# Tuning a minibinder against a cyanobacterial acetyltransferase

The target, a ribosomal protein N-acetylase from Cyanophyceae: MIVIETPRLILRHLTWNDLDNLAALYADPQVMRFLGSTRTDEDTKQQLDGILDSYKKHGFGLWATIHKADNQFIGRCGLIALEIDDQPEIEIGYALHQRYWGQGLATEAARAIRDYGCLELGYNRLISLVDHDNIASQKVAMKNGLTYEKNITKWDKNLRVYVIYKTDLLTHDSKKAKDEL

The starting binder, 73 residues long: MTDSEIVEAVIDEVFRQLKEKGKAPEEAIPIVLRPLEKYRNGELTVEEYADLVLEALAIYLSSDGDDDDAVSR

Folding the sequences together gives this model.
């Protein structure tokens, strides 16, 4: 099931047929640098099971990310339901194979997911949780209009919370930056 | 320098550095807006505001991670 299409990407539901592709992604220590350690096949199977349950429970999750030009599975990107300080949050997440980095694909995916979450699903607030040292993801967030909100400690990591509100998307059109600041 | 003068100087520096890097002035908004709102609401000192804005600007303009090597959860 195709969920989102961008100029270069198709985001579709993961299925059990994607398990080997997802395992290859999670075996790459460069990809997993800010996601903990590389994952075993059993850990990957458990995550995929959780993602499929998220589709049933929430109507969203992490989606298989397909590069149109070569029809390759290049990673997974989407929305994650979680709790921070006992409050529900919806997070934009993405991980792409290293060979597809440097082309603006994560920014393109995250922008489309932001618009989907706010405009199709109607969420008023979306976040990204980014390791303080993960400069690339902080830039992706800021390129997509997310702003720094606060630091948290979670999973024994010091994380920055970046936020976007649906109202920010609806009000940014046609105004000069100097007039607003 | 007054606090008000510091607030304006920080905004001017953001626009100056964005222009130097060929960025559009609208790109200042995600860098300045939330820290400025927090300063005006009394949640930040002028020094804390300046530190947050200049840190966000440095991250935004950093050559490190320029090509979207992004991984998040």
């Amino acid at each position: 099931m195709i969920v989102i299409e961008t100029p270069r990407l198709i985001l579709r539901h993961l299925t059990w047929n994607d398990l080997d592709n997802l395992a290859a992604l999670y075996a790459d220590p460069q990809v997993m640098r800010f996601l903990g350690s590389t994952r075993t096949d059993e850990d990957t199977k458990q995550q995929l099971d959780g993602i499929l349950d998220s589709y049933k429970k929430h109507g969203f999750g992490l989606w298989a990310t397909i590069h149109k030009a070569d029809n390759q599975f290049i990673g997974r990107c989407g929305l994650i339901a979680l709790e921070i300080d006992d409050q529900p949050e919806i997070e934009i997440g993405y991980a792409l194979h290293q060979r597809y980095w440097g082309q603006g694909l994560a920014t393109e995916a995250a922008r489309a997911i932001r618009d989907y979450g706010c405009l199709e699903l109607g969420y008023n607030r979306l976040i990204s949780l980014v390791d303080h040292d993960n400069i690339a993801s902080q830039k992706v967030a800021m390129k997509n209009g997310l702003t720094y909100e606060k630091n948290i400690t979670k999973w024994d990591k010091n994380l920055r919370v970046y936020v976007i509100y649906k109202t920010d998307l609806l009000t940014h059109d046609s105004k000069k930056a100097k007039d607003e600041l | 320098m007054t606090d008000s003068e510091i607030v304006e100087a920080v905004i001017d520096e953001v626009f100056r550095q964005l222009k130097e890097k060929g960025k559009a002035p609208e790109e200042a908004i995600p860098i300045v807006l939330r820290p400025l709102e927090k300063y005006r609401n009394g949640e930040l000192t002028v020094e804390e505001y300046a530190d947050l804005v200049l840190e966000a600007l440095a991250i935004y303009l950093s050559s490190d991670g320029d090509d979207d090597d992004a991984v998040s959860r």

The site has two parts. The binder's three helices lie against target M142, Y148 and the C-terminal stretch ending at L181, while its aspartate-rich tail runs past target W101 and Y94 to E91. Target residues are always labelled as such; all others are the binder's. The structures are computed, so read every outcome as a prediction rather than a measurement.

## 1. Positions 60, 65 and 72

The first step swaps Y to L at position 60, G to R at 65 and S to N at 72. Y60 rests against target M142 and K143, G65 grazes target A136 and K139, and S72 hydrogen-bonds to target Y94.

With these swaps, engagement will likely be impaired. No reliable bound arrangement emerges, and no single swap can be blamed.

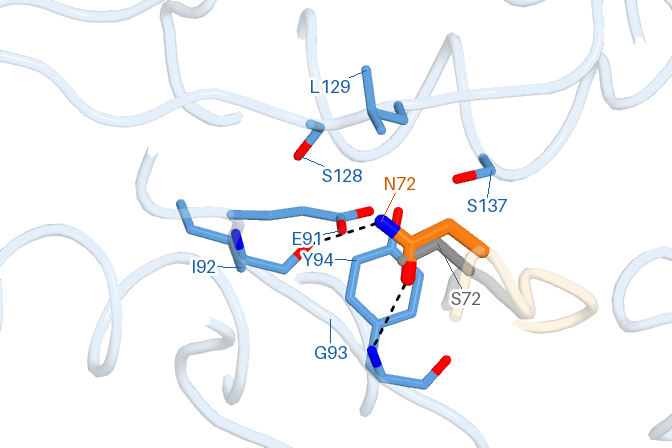
S to N at position 72 near target Y94, with the old side chain gray, the new one orange and target residues blue. Throughout, dashed lines are the polar contacts of just the one model drawn; the text follows the consensus of the predictions, so the two can differ.

## 2. Positions 25 and 69

We swap P to E at position 25, which brushes target A177, and D to E at 69, which leans on target W101.

We expect steady binding, so the start remains the working design. E25 makes only glancing contacts, and E69 keeps both its charge and its partner.

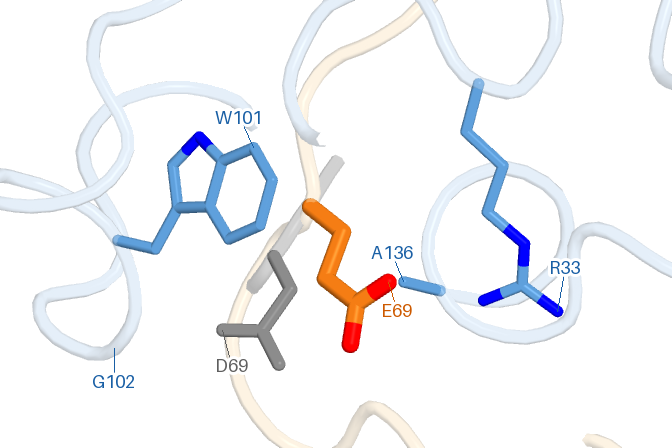
D to E at position 69, beside target W101.

## 3. Position 60

Y to R at position 60 replaces the helix 3 ring lying against target M142 and K143.

This mutant looks like a large predicted setback and has no dependable pose. A positive charge beside target K143 may be unwelcome.

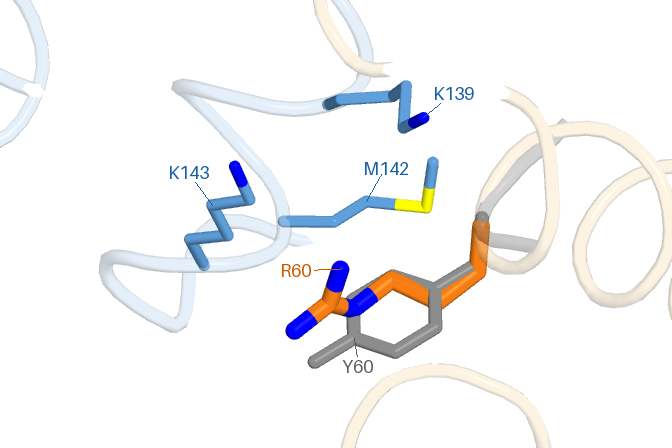
Y to R at position 60, overlaid on the earlier pose near target M142 and K143.

## 4. Positions 53 and 60

V to I at position 53, which has no lasting target contact, accompanies Y to S at 60, beside target M142 and K143.

Engagement will likely be greatly impaired. The binder's placement is again uncertain; serine may offer too little packing surface, though its effect is not isolated.

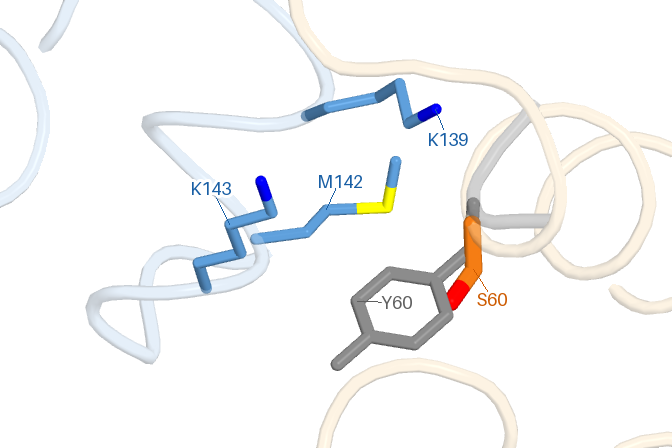
Y to S at position 60, overlaid on the earlier pose near target M142 and K143.

## 5. Positions 33, 52 and 69

We swap L to T at positions 33 and 52, and D to A at 69. L33 skims target L181, L52 meets target Y148, and D69 meets target W101.

We expect looser binding. No trustworthy pose explains it, but threonine is less hydrophobic than leucine and less suited to helices.

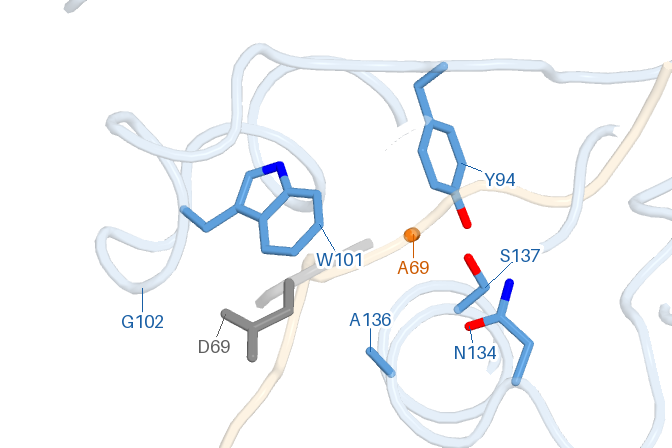
D to A at position 69, overlaid on the earlier pose near target W101.

## 6. Position 60

Y to F at position 60 removes the hydroxyl from the ring facing target M142 and K143.

The mutant looks like a predicted step backward, with no settled pose. A ring alone is apparently insufficient in this design, although the contacts reveal no role for the hydroxyl.

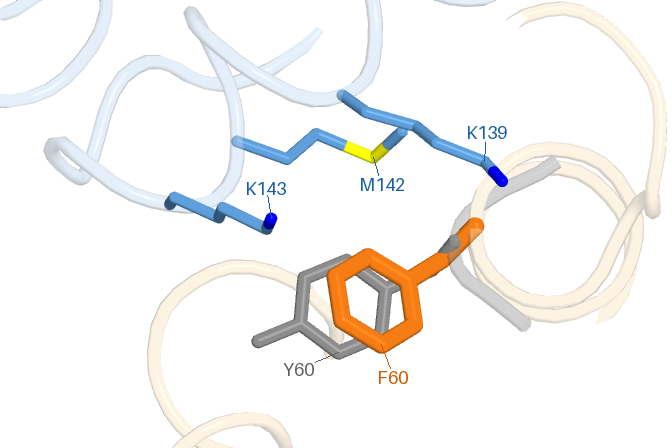
Y to F at position 60, near target M142 and K143.

## 7. Position 56

A to L at position 56 enlarges a helix 3 residue that just reaches target M142.

Engagement will likely be greatly enhanced, and this becomes the working design. L56 nestles against target M142 and Y148, while D66 gains a salt bridge to target K143. Leucine probably fills a hydrophobic gap that alanine leaves open, while remaining comfortable in a helix.

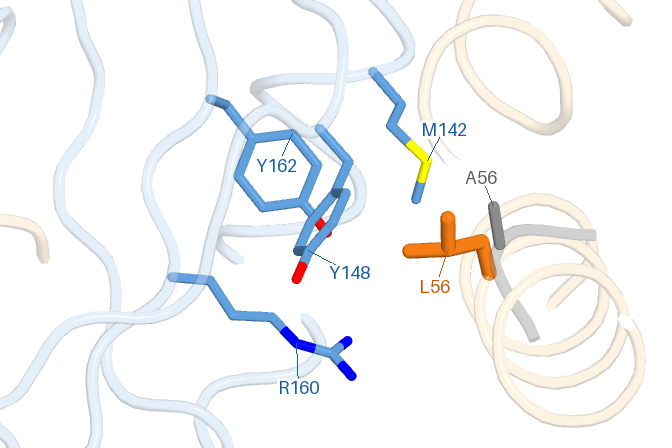
A to L at position 56, near target M142 and Y148.

## 8. Position 72

S to G at position 72 removes a tail side chain resting on target Y94.

We expect steady binding, and the swap is not kept. The backbone hydrogen bond to target Y94 survives, suggesting that the side chain adds little.

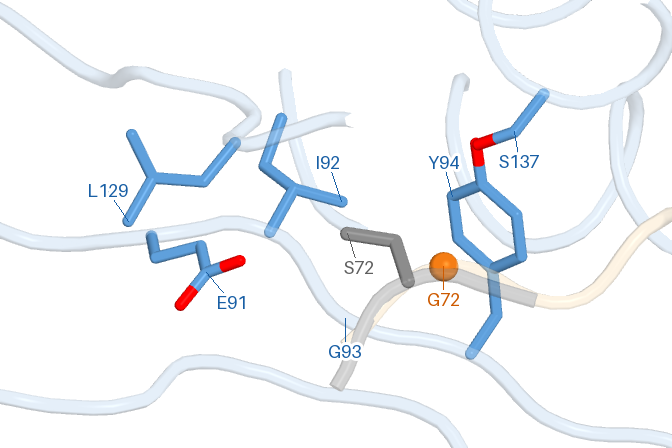
S to G at position 72, near target G93 and Y94.

## 9. Positions 35 and 69

We swap P to E at position 35, which lacks a regular partner, and D to F at 69, against target W101.

The prediction looks like a wash, so neither stays. E35 reaches target Y148 and F69 adds target F34, but L56 and I59 leave target M142, perhaps cancelling the gains.

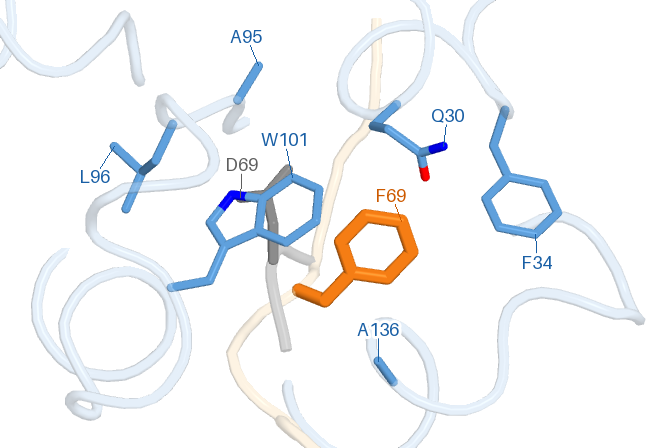
D to F at position 69, near target F34 and W101.

## 10. Positions 15, 60 and 66

The swaps are F to K at position 15, Y to D at 60 and D to Q at 66. F15 covers target A177, K178 and L181, Y60 meets target M142 and K143, and D66 pairs with that same lysine.

Engagement will likely be preserved, and the working design stands. Those contacts nearly vanish, while K38 finds target K150. The contacts do not explain this tolerance; possibly L56 reduces the reliance on Y60.

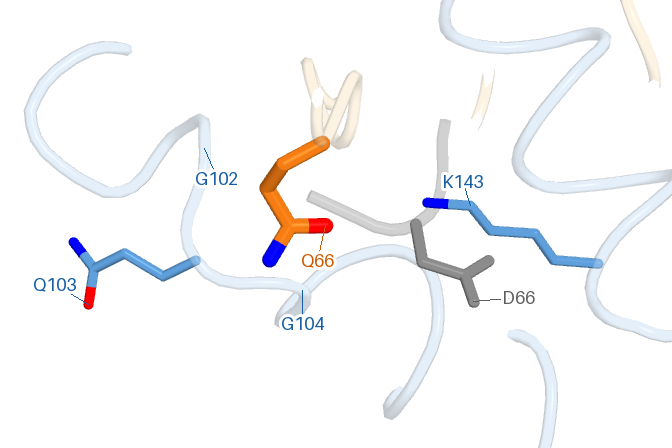
D to Q at position 66 near target K143, with the old binder overlaid on the new pose.

## 11. Positions 17 and 33

We swap Q to R at position 17, which has no consistent contact, and L to R at 33, which grazes target L181.

We expect steady binding and keep neither. R33 forms salt bridges with target D168 and E180, which may only repay the cost of shedding water.

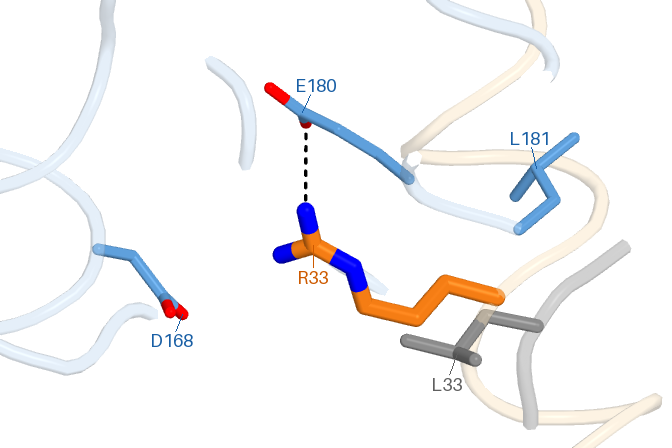
L to R at position 33, near target D168 and E180.

## 12. Positions 30, 69 and 72

This step swaps P to K at position 30, D to A at 69 and S to G at 72. The old residues touch target M142, W101 and Y94, respectively.

The mutant looks like a predicted improvement and becomes the working design. K30 meets target G145 and T147, and I31 takes over target M142 from L56 and I59. A69 makes only light contacts, while the G72 backbone hydrogen-bonds to target R76 and E91. Removing proline may relax helix 2, and smaller residues may let the tail resettle, but the credit cannot be divided.

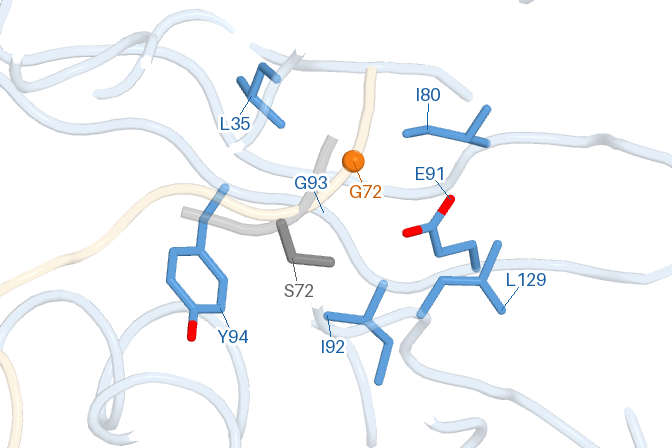
S to G at position 72, near target E91 and Y94.

## 13. Position 34

R to Y at position 34 replaces a helix 2 residue that lies along target E149 and hydrogen-bonds to the backbone of target Y148.

Engagement will likely be severely impaired, so R34 stays. Y34 contacts target Y148, E149 and V163 but loses the hydrogen bond. Extra packing seems a poor substitute for a positively charged donor beside an acidic residue.

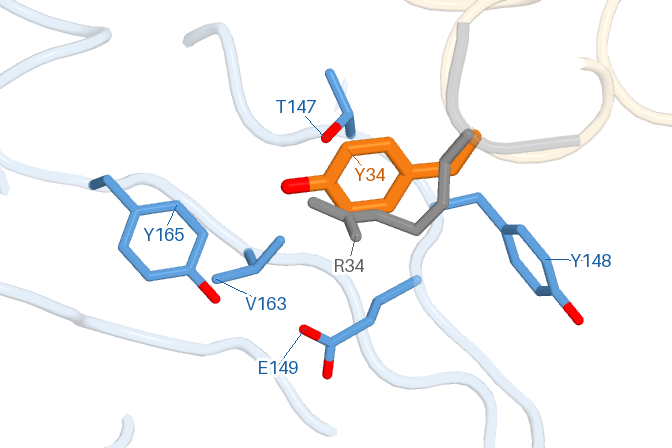
R to Y at position 34, near target Y148, E149 and V163.

## 14. Positions 55 and 73

We swap E to R at position 55 and R to K at 73. E55 forms a salt bridge with target R160; R73 rests on target L35 and W155, with backbone hydrogen bonds to target R39 and Q47.

We expect much looser binding and discard both. Of those contacts, only the one with target W155 remains. Repulsion between R55 and target R160, a less secure tail end, or both could be responsible.

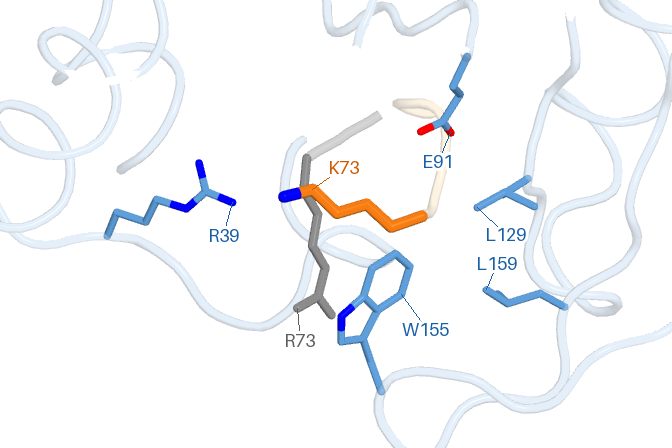
R to K at position 73 near target R39 and W155, with the old binder overlaid on the new pose.

## 15. Positions 19 and 33

K to E at position 19, which has no stable partner, joins L to R at 33, at the edge of target L181.

This looks like a predicted improvement, and both enter the working design. E19 still lacks a partner and R33 only brushes target E180 and L181, but D12 and D66 gain salt bridges to target K178 and K143, respectively. The benefit may be indirect, and neither swap is isolated.

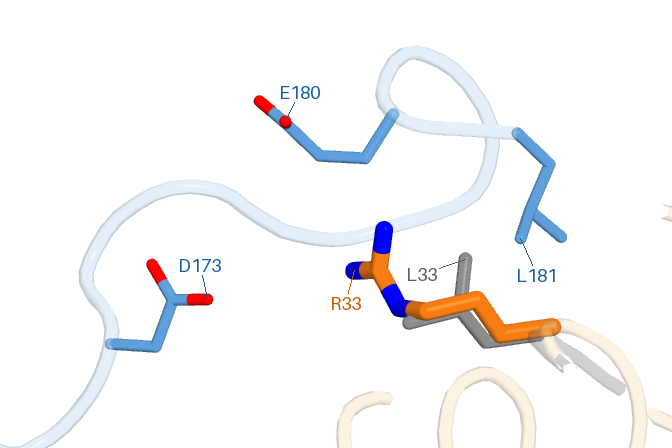
L to R at position 33, near target E180 and L181.

## 16. Positions 31 and 70

We swap I to W at position 31, against target M142, and A to F at 70, against target L35 and A95.

Engagement will likely be impaired, so neither is kept. W31 adds target T147 as K30 loses it, F70 trades target L35 for target W101, and G72 loses its bond to target R76. The bulky rings may displace their neighbors.

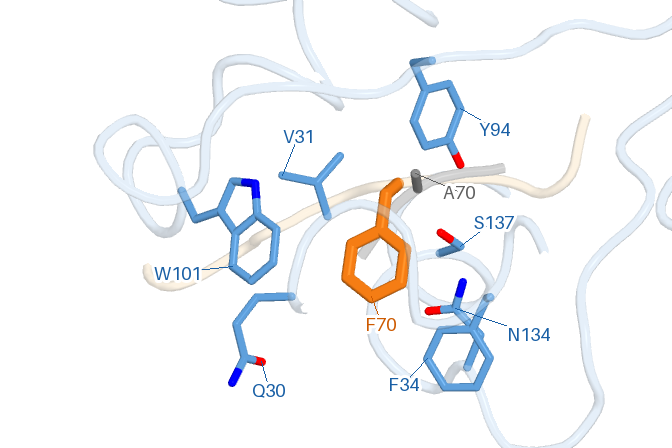
A to F at position 70, near target F34 and W101.

## What this target wants

The best design overall: MTDSEIVEAVIDEVFRQLEEKGKAPEEAIKIVRRPLEKYRNGELTVEEYADLVLELLAIYLSSDGDDDAAVGR

It carries E19, K30, R33, L56, A69 and G72, and is predicted to bind far better than the start.

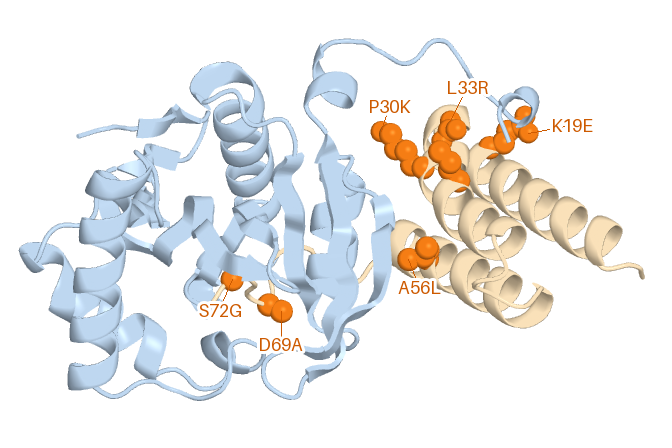
The final complex, with the target pale blue, the binder pale orange and side chains changed from the start as orange spheres.

The predictions favor hydrophobic side chains facing target M142 and Y148, supplied by I31, L52, Y60 and, with the clearest evidence, L56. Nearby they favor complementary charges: R34 beside target E149 and, less certainly, E55 opposite target R160. I11, F15, V32 and L36 surround target L181, although F15 appears replaceable.

In the tail, they favor small residues at 69, 70 and 72, whose backbones form hydrogen bonds, with V71 against target Y94 and R73 against target W155. They discourage tyrosine at 34, paired bulky rings at 31 and 70, and R55 combined with K73. Replacing Y60 also looks risky, at least without L56.